# Swap by swap: a nanobody against ribosomal protein uS8

The target is the bacterial small ribosomal subunit protein uS8.

Target sequence: MAINDHISNLLARIRNAQMARFDQLELPSTHVLENVVRILKEEGFIKNFRVVEEKIQPSLKIFLKSVPEAGYAIKGMKRVSCPGRRVYVGKDDIPTVKNGFGVAILSTSRGVMTGEKAKKLAIGGELLCEIW

Starting nanobody, numbered sequentially along the chain: EVQLLESGGGLVQPGGSLRLSCAASGFTFSDYDMYWVRQAPGKGPEWVSTILRSGGSTYYADSVKGRFTISRDNSKNTLYLQMNSLRAEDTAVYYCAKEDEQGGTSGLDYRGQGTLVTVSS

This is the structural model for those sequences.
């Protein structure tokens, strides 16, 4: 059966892979996941990612980022907006994550982007998740 | 073509402060995480600190946490290390290093000559 909340599944899969001390994980790819993971790479929270062709559905291979002695670069993740309880924020209500050490990821009319970029463009959107 | 030039080292008394700088060229600085690594005489390299490419997320070795602050200015292609409350065990050559394409410290080839910090009374 299809997954209702692909972002929540992504975050759970990352959390599980980090608890198991894996260097990578793989899950079915969607457009929204590719955009979220792209932001994670651009911000330095993951090492890299790759979309891999599969017979039924493309898969998304994610290479986790570790920092010497500090473990993984991602220290925490919070799903904010989800099916059944959508959360929207205006340009002036975009949160600062962990005093600026983390990022908010928004879905906006101009695409999926960081909260900082959305503030710069003076637009709001759906607050998908927060990463730190 | 990658060039990293460390500066700001010197002789300082215990409890003193120094600010190290690393001028970067030959690559798109804002695309890479940056590291400080140090090497004391007769010892192997020791990771000191990492800063992610966006400048927001920072990480420190336990031995320097609370005393050292890493920062970067992507508009000036410059990495910094503010070192406070210096101790004799901080004596080392300090190198800045660029994340390699594989995302680790295995790319120590991308470091400069280093800058010597001597903490002595």
């Amino acid at each position: 059966m299809a997954i209702n909340d692909h972002i929540s599944n992504l975050l759970a899969r990352i959390r599980n892979a980090q608890m198991a001390r894996f260097d990578q994980l793989e899950l079915p790819s969607t457009h929204v996941l590719e955009n979220v993971v792209r932001i994670l790479k651009e911000e330095g929270f993951i090492k890299n990612f790759r979309v891999v062709e599969e017979k039924i559905q493309p898969s998304l291979k994610i290479f986790l980022k570790s920092v010497p002695e500090a473990g993984y670069a991602i220290k925490g993740m919070k799903r904010v907006s989800c099916p059944g309880r959508r959360v929207y924020v205006g340009k002036d209500d975009i949160p600062t994550v962990k005093n600026g050490f983390g990022v908010a990821i928004l879905s906006t009319s101009r695409g999926v982007m960081t909260g900082e970029k959305a503030k710069k463009l003076a637009i709001g959107g759906e607050l998908l998740c927060e990463i730190w | 073509e990658v060039q990293l030039l460390e500066s700001g080292g010197g002789l300082v008394q215990p409890g003193g402060s120094l600010r190290l700088s690393c001028a970067a060229s030959g690559f798109t600085f804002s695309d890479y995480d940056m590291y400080w690594v140090r090497q004391a005489p007769g010892k192997g390299p020791e990771w000191v600190s990492t800063i992610l490419r966006s400048g927001g997320s920072t990480y420190y070795a336990d031995s320097v946490k609370g005393r050292f602050t890493i920062s970067r200015d992507n508009s000036k292609n410059t990495l910094y290390l503010q070192m406070n409350s210096l101790r004799a065990e901080d004596t080392a050559v300090y190198y800045c290093a660029k994340e390699d394409e594989q995302g680790g410290t295995s790319g120590l080839d991308y470091r400069g000559q280093g800058t010597l910090v001597t903490v002595s009374s």

All structures and binding changes here are computed predictions, with no measurement to confirm them.

## 1. Y59F

What is the expected affinity change for the Y59F candidate? A decrease. In the binder's CDR2 loop, Y59 rests against the target's V67, A70, A73 and K75 and hydrogen bonds to the backbone of A73. Phenylalanine keeps the ring but lacks the hydroxyl, so losing that bond is a plausible cause. The candidate has no reliable pose in which to check this, and the starting sequence remains the working design.

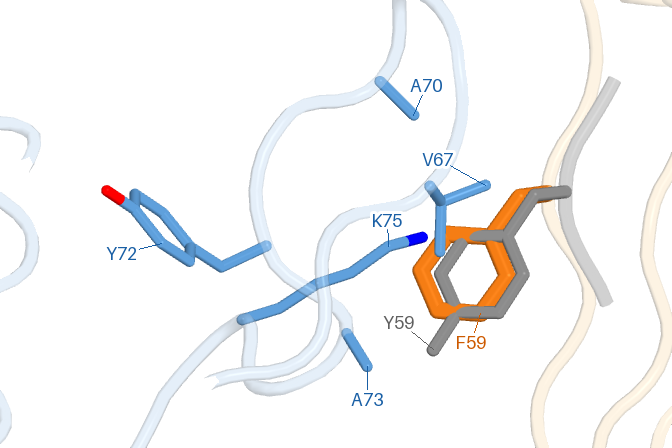
Y59F near target residues V67, A70, A73 and K75, with the old side chain in gray, the new one in orange and the target's residues in blue. The close-ups each come from a single predicted structure, whose polar contacts are dashed; the discussion ignores those that don't recur across predictions.

## 2. R53Y

Is the R53Y candidate predicted to bind less well than the working design? Yes, less well. R53, also in CDR2, hydrogen bonds to the backbone of target K41 and lies along E42, E43 and G44. Arginine should suit this acidic helix end, despite the like charge of target K65 nearby. Tyrosine gives up both charge and flexibility, though where it would settle is unclear.

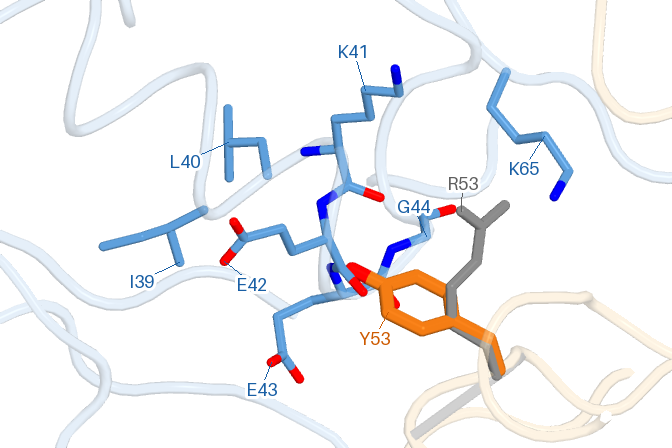
R53Y beside target residues K41, E42, E43, G44 and K65.

## 3. R53S

Does R53S make this nanobody a weaker binder in the prediction? Yes, weaker. The new contacts are uncertain, but serine is probably too short to reach the target's K41 backbone or cover E42 and E43. Since a small residue loses as well as an aromatic one, excess bulk alone is an unlikely explanation. R53 stays.

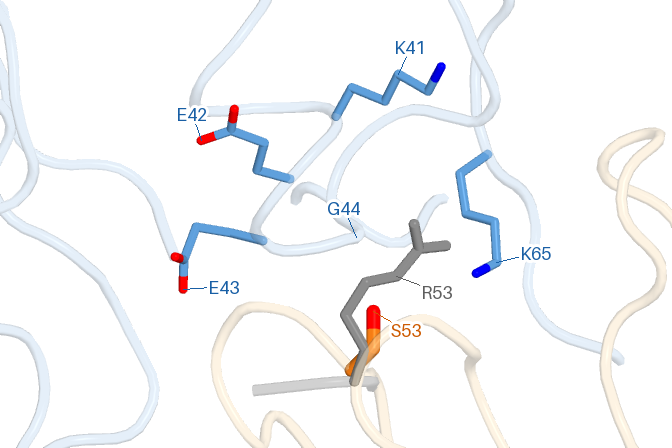
R53S with the target's K41 to G44 stretch and K65.

## 4. Y59L

Is Y59L something I'd regret ordering? Probably, as predicted binding gets worse. Leucine could still offer a hydrophobic surface to target V67 and A73, but it has neither tyrosine's flat ring nor a group to bond with the A73 backbone. That reading rests on the old contacts, because this candidate cannot be placed with confidence.

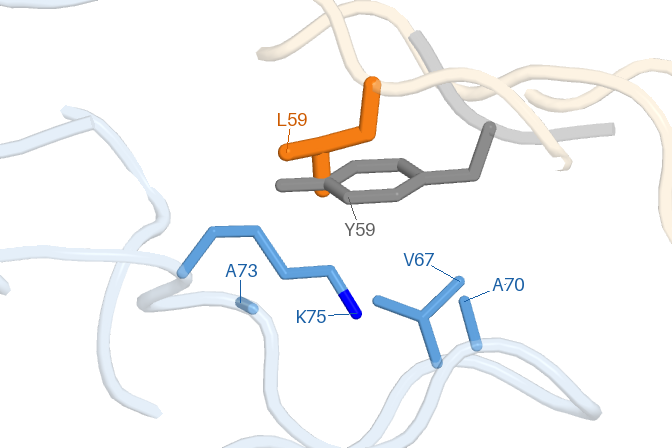
Y59L among target residues V67, A70, A73 and K75.

## 5. G103E

Is G103E an upgrade? Yes, a predicted upgrade. G103, in the binder's CDR3, only grazes target K47. Glutamate reaches out to the target's strands, where it hydrogen bonds to N48, forms a salt bridge with R50 and lies against both of them and F63. Putting an acid beside a basic residue is a likely source of the gain.

Other contacts shift too. In CDR1, binder D33 now presses against target K65, while binder Y35 hydrogen bonds to that lysine and touches target P68. Binder R53 is no longer close to the lysine's positive charge. G103E joins the working design.

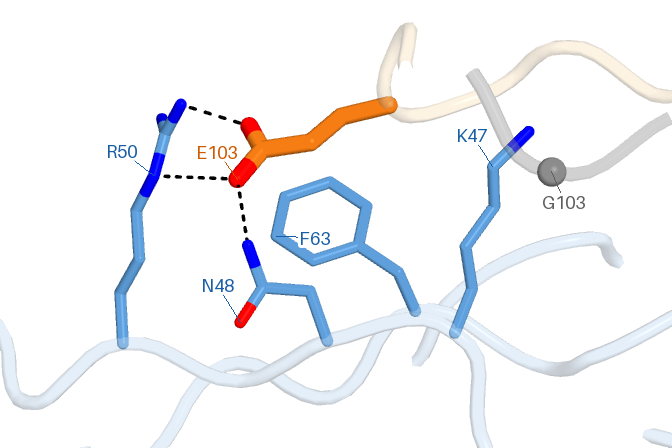
G103E with target residues K47, N48, R50 and F63.

## 6. R53N

What affinity change is expected for R53N? A large decrease. Asparagine can donate hydrogen bonds, but it is neutral and much shorter than the arginine that spans target K41 to G44. No dependable pose emerges. Taken with tyrosine and serine, the result suggests that this site needs reach, positive charge or both.

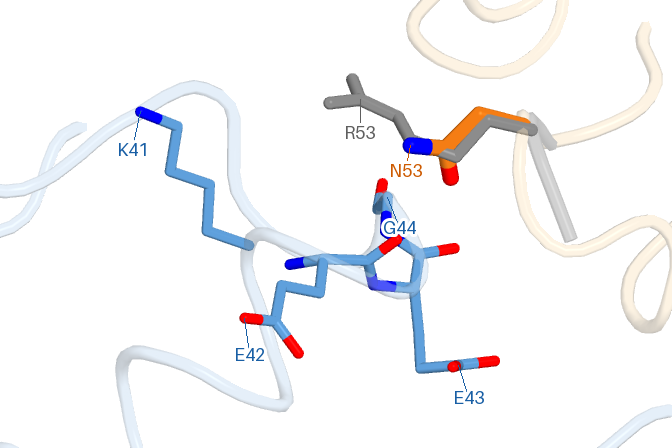
R53N alongside target residues K41, E42, E43 and G44.

## 7. S54A + Y59H

Does the S54A + Y59H candidate bind less well than the working design? Yes, it is predicted to bind far less well. Binder S54 hydrogen bonds to target E43, which an alanine side chain cannot do. Histidine is shorter and more polar than Y59, and may miss the target's A73 backbone while fitting poorly against V67. With both swaps made together and no trustworthy structure, the blame cannot be divided.

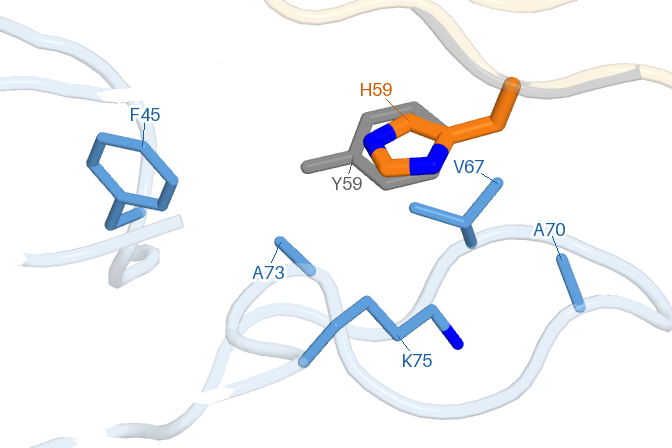
The Y59H swap near target residues F45, V67, A70, A73 and K75.

## 8. S54E

Does S54E weaken the modelled binding? Yes, by a lot. The swap replaces a small hydrogen bond partner of target E43 with a longer, negatively charged side chain. Repulsion from E43 and neighboring E42 is a reasonable guess, as is crowding, but the pose is too uncertain to tell them apart.

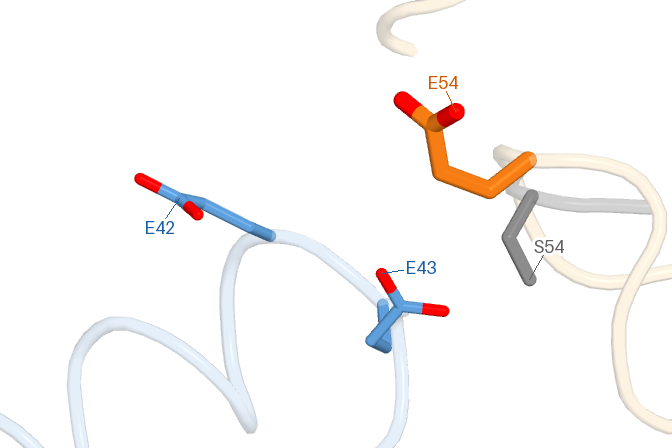
S54E next to the target's E42 and E43.

## 9. L52D + S54K

Would I regret ordering L52D + S54K? Probably, since computed binding gets much worse. Binder L52 sits against target G44 and F45, where aspartate would put a charge on a largely nonpolar surface. Lysine in place of S54 might pair with target E43, or might simply be too large. The prediction settles on no clear arrangement, and neither swap can be singled out.

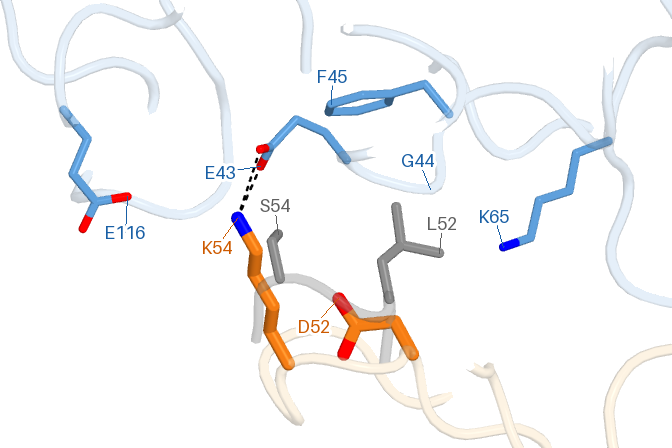
L52D + S54K with target residues E43, G44, F45, K65 and E116.

## 10. S106W

Is S106W an upgrade? No, a steep predicted downgrade. S106 in CDR3 makes only glancing contact with target S66, so lost contacts do not explain the drop. Tryptophan may crowd the interface or disturb the shape of CDR3, although there is no firm pose to show either.

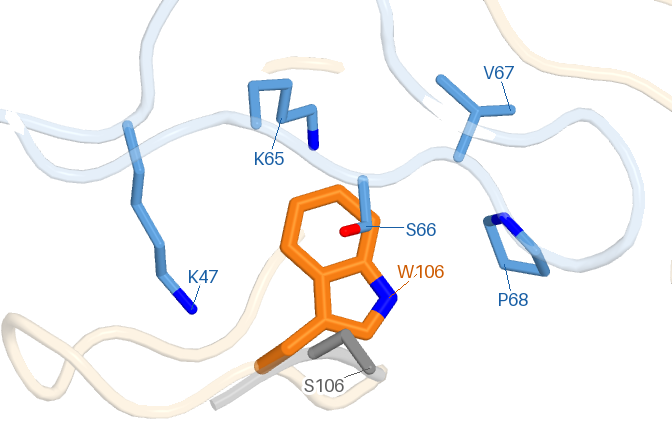
S106W near the target's K47 and its K65 to P68 loop segment.

## 11. L52V

What should happen to affinity with L52V? A large predicted decrease. Valine is still hydrophobic, but it is shorter than leucine and branches closer to the backbone. Its position is unresolved, but it may fall short of target G44 and F45. Shape seems to matter here as well as hydrophobicity.

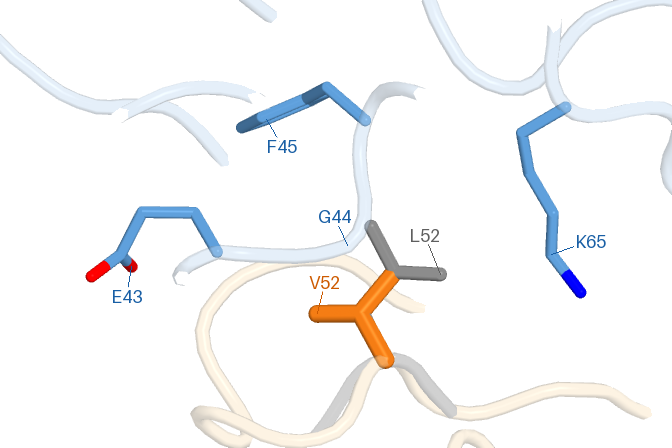
L52V beside target residues E43, G44, F45 and K65.

## 12. T105E

Is the T105E candidate expected to bind less well than the working design? Yes, much less well. Binder T105 hydrogen bonds to target K47 through its own backbone, a bond glutamate could in principle keep. The old contacts therefore leave the loss unexplained, and the new ones cannot be read reliably. An acid near a lysine is no guarantee of a gain.

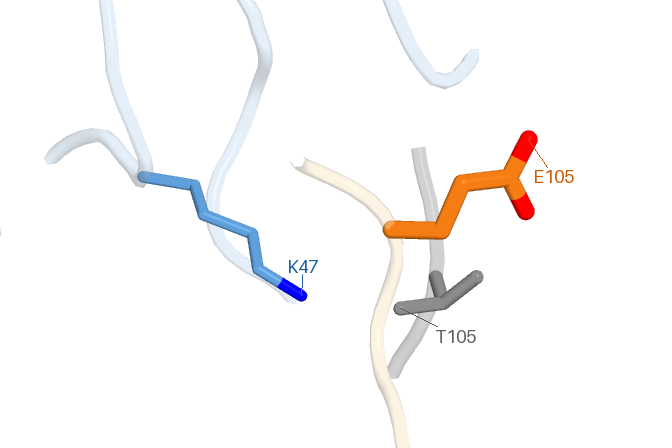
T105E and the target's K47.

## 13. S57Y + S106H

Does S57Y + S106H make the nanobody a weaker binder? No, it is predicted to make a stronger one. Binder S57 hydrogen bonds to the backbone of target F101. Tyrosine trades that for a bond to target E43 and lies against E43, F45, F101 and G102, a partly aromatic surface well suited to a ring.

Binder H106 only brushes target K47 and S66, much as serine brushes S66. The contacts point toward Y57, but no candidate tests that swap alone, so the gain belongs to the pair. Both join G103E in the working design.

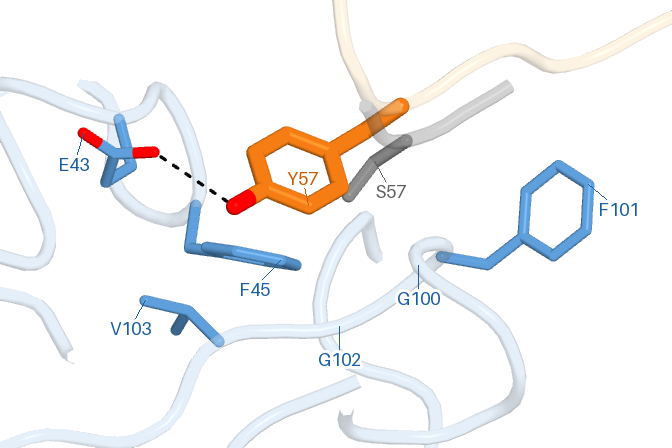
The S57Y swap among target residues E43, F45, F101, G102 and V103.

## 14. S54G

Is S54G an order I'd regret? No, it greatly improves predicted binding. In the current working design, S54 simply rests against target E43. With glycine, the two backbones hydrogen bond directly. Having no side chain, glycine may let CDR2 come closer or turn in a way other residues resist, which would also fit the losses in candidates carrying alanine, glutamate or lysine here.

Binder Y57 also gains contact with target V103, while binder E103 no longer lies against target R50. S54G is carried forward.

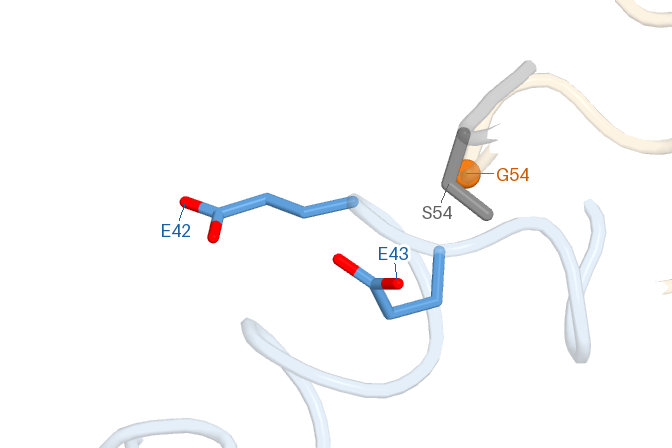
S54G next to target residues E42 and E43.

## 15. L52Y

Is L52Y an upgrade? No, a major downgrade in computed binding. The candidate has no convincing pose, but tyrosine may be too large for the space leucine fills over target G44 and F45. With the smaller valine also losing, this looks like a closely fitted site.

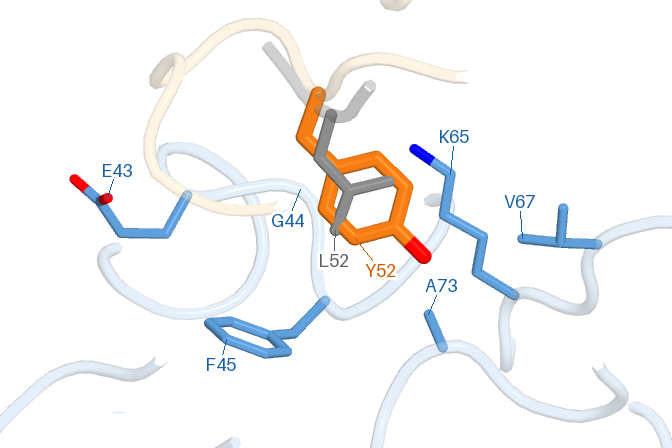
L52Y with target residues G44, F45, K65, V67 and A73.

## 16. Y57W

What is the expected affinity change for Y57W? A large decrease. Binder Y57 now hydrogen bonds to target E43 and fits against it and F45, F101, G102 and V103. Tryptophan is wider and carries its hydrogen bond donor elsewhere, so it probably cannot reproduce that fit. Its own placement remains uncertain.

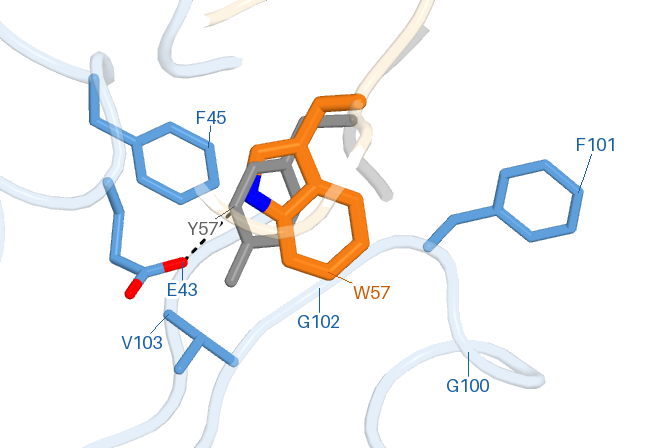
Y57W among the target's E43, F45, F101, G102 and V103.

## 17. Y59I

Does the Y59I candidate bind less well than the working design in the prediction? Yes, far less well. Binder Y59 still touches target V67, A73 and K75 and bonds to the A73 backbone. Isoleucine yields no secure pose and, like every other replacement tried here, lacks a hydroxyl at the tip of a ring. That shared absence is a likely reason for the losses.

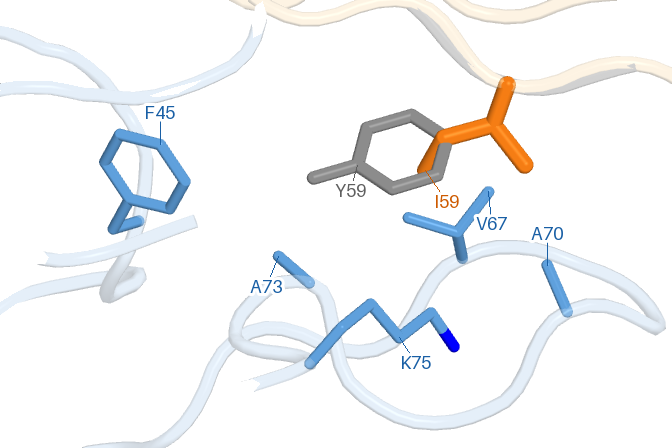
Y59I near target residues F45, V67, A70, A73 and K75.

## 18. H106G

Does H106G make this a weaker binder? No, predicted binding is about the same. Binder H106 hydrogen bonds to target S66 in the working design, whereas glycine just skims target K47. That lysine also loses its salt bridge with binder E99 and its hydrogen bond to the backbone of binder D100. The contacts do not explain why these losses cost so little. With no gain from the swap, H106 stays.

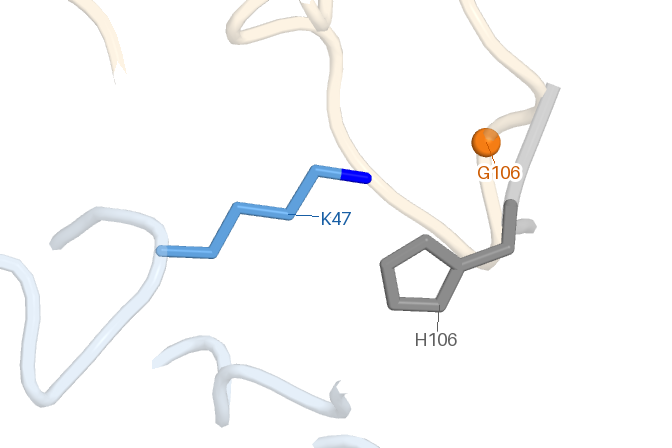
H106G beside target residue K47.

## What uS8 wants from a binder

The best design is candidate 14, which carries S54G + S57Y + G103E + S106H and is predicted to bind far better than the start.

Its sequence: EVQLLESGGGLVQPGGSLRLSCAASGFTFSDYDMYWVRQAPGKGPEWVSTILRGGGYTYYADSVKGRFTISRDNSKNTLYLQMNSLRAEDTAVYYCAKEDEQEGTHGLDYRGQGTLVTVSS

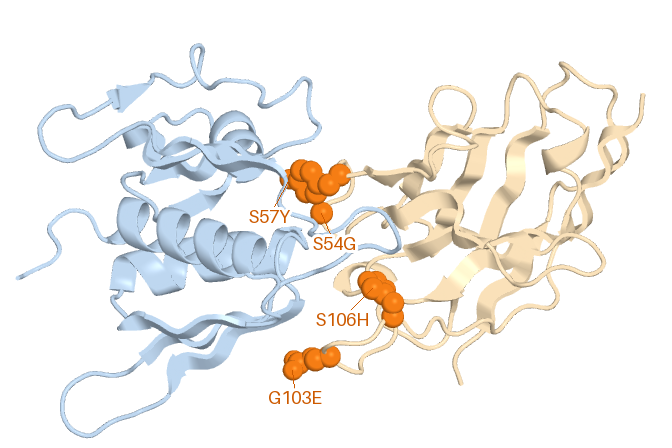
The whole final complex, with the target in pale blue, the binder in pale orange and the side chains that differ from the start as orange spheres.

The predictions favor a closely fitted CDR2 around target K41 to F45 and the nearby loops. On the binder, that means leucine at 52 over target G44 and F45, a long, positive arginine at 53 along the acidic helix end, and glycine at 54 for a backbone bond to target E43. Tyrosines at 57 and 59 each combine ring contact with a hydrogen bond, to target E43 and the A73 backbone respectively.

The target's basic residues are met by acids. Binder D33 and E99 pair with target K65, which also bonds to binder Y35, and E99 reaches target K47 as well. Binder W47 and T50 cover the loop around target V67. None of these binder positions is varied, so their importance is inferred from contacts alone. Glutamate is favored over glycine at binder position 103, although in the final model it keeps only its contact with target F63. Position 106 accepts histidine or glycine about equally.

The predictions argue against resizing the binder's L52, replacing R53, putting a larger side chain at 54, or introducing glutamate at 105 or tryptophan at 106. They also discourage treating aromatic residues as interchangeable: at both 57 and 59, designs with tyrosine come out ahead of those with any other ring tried.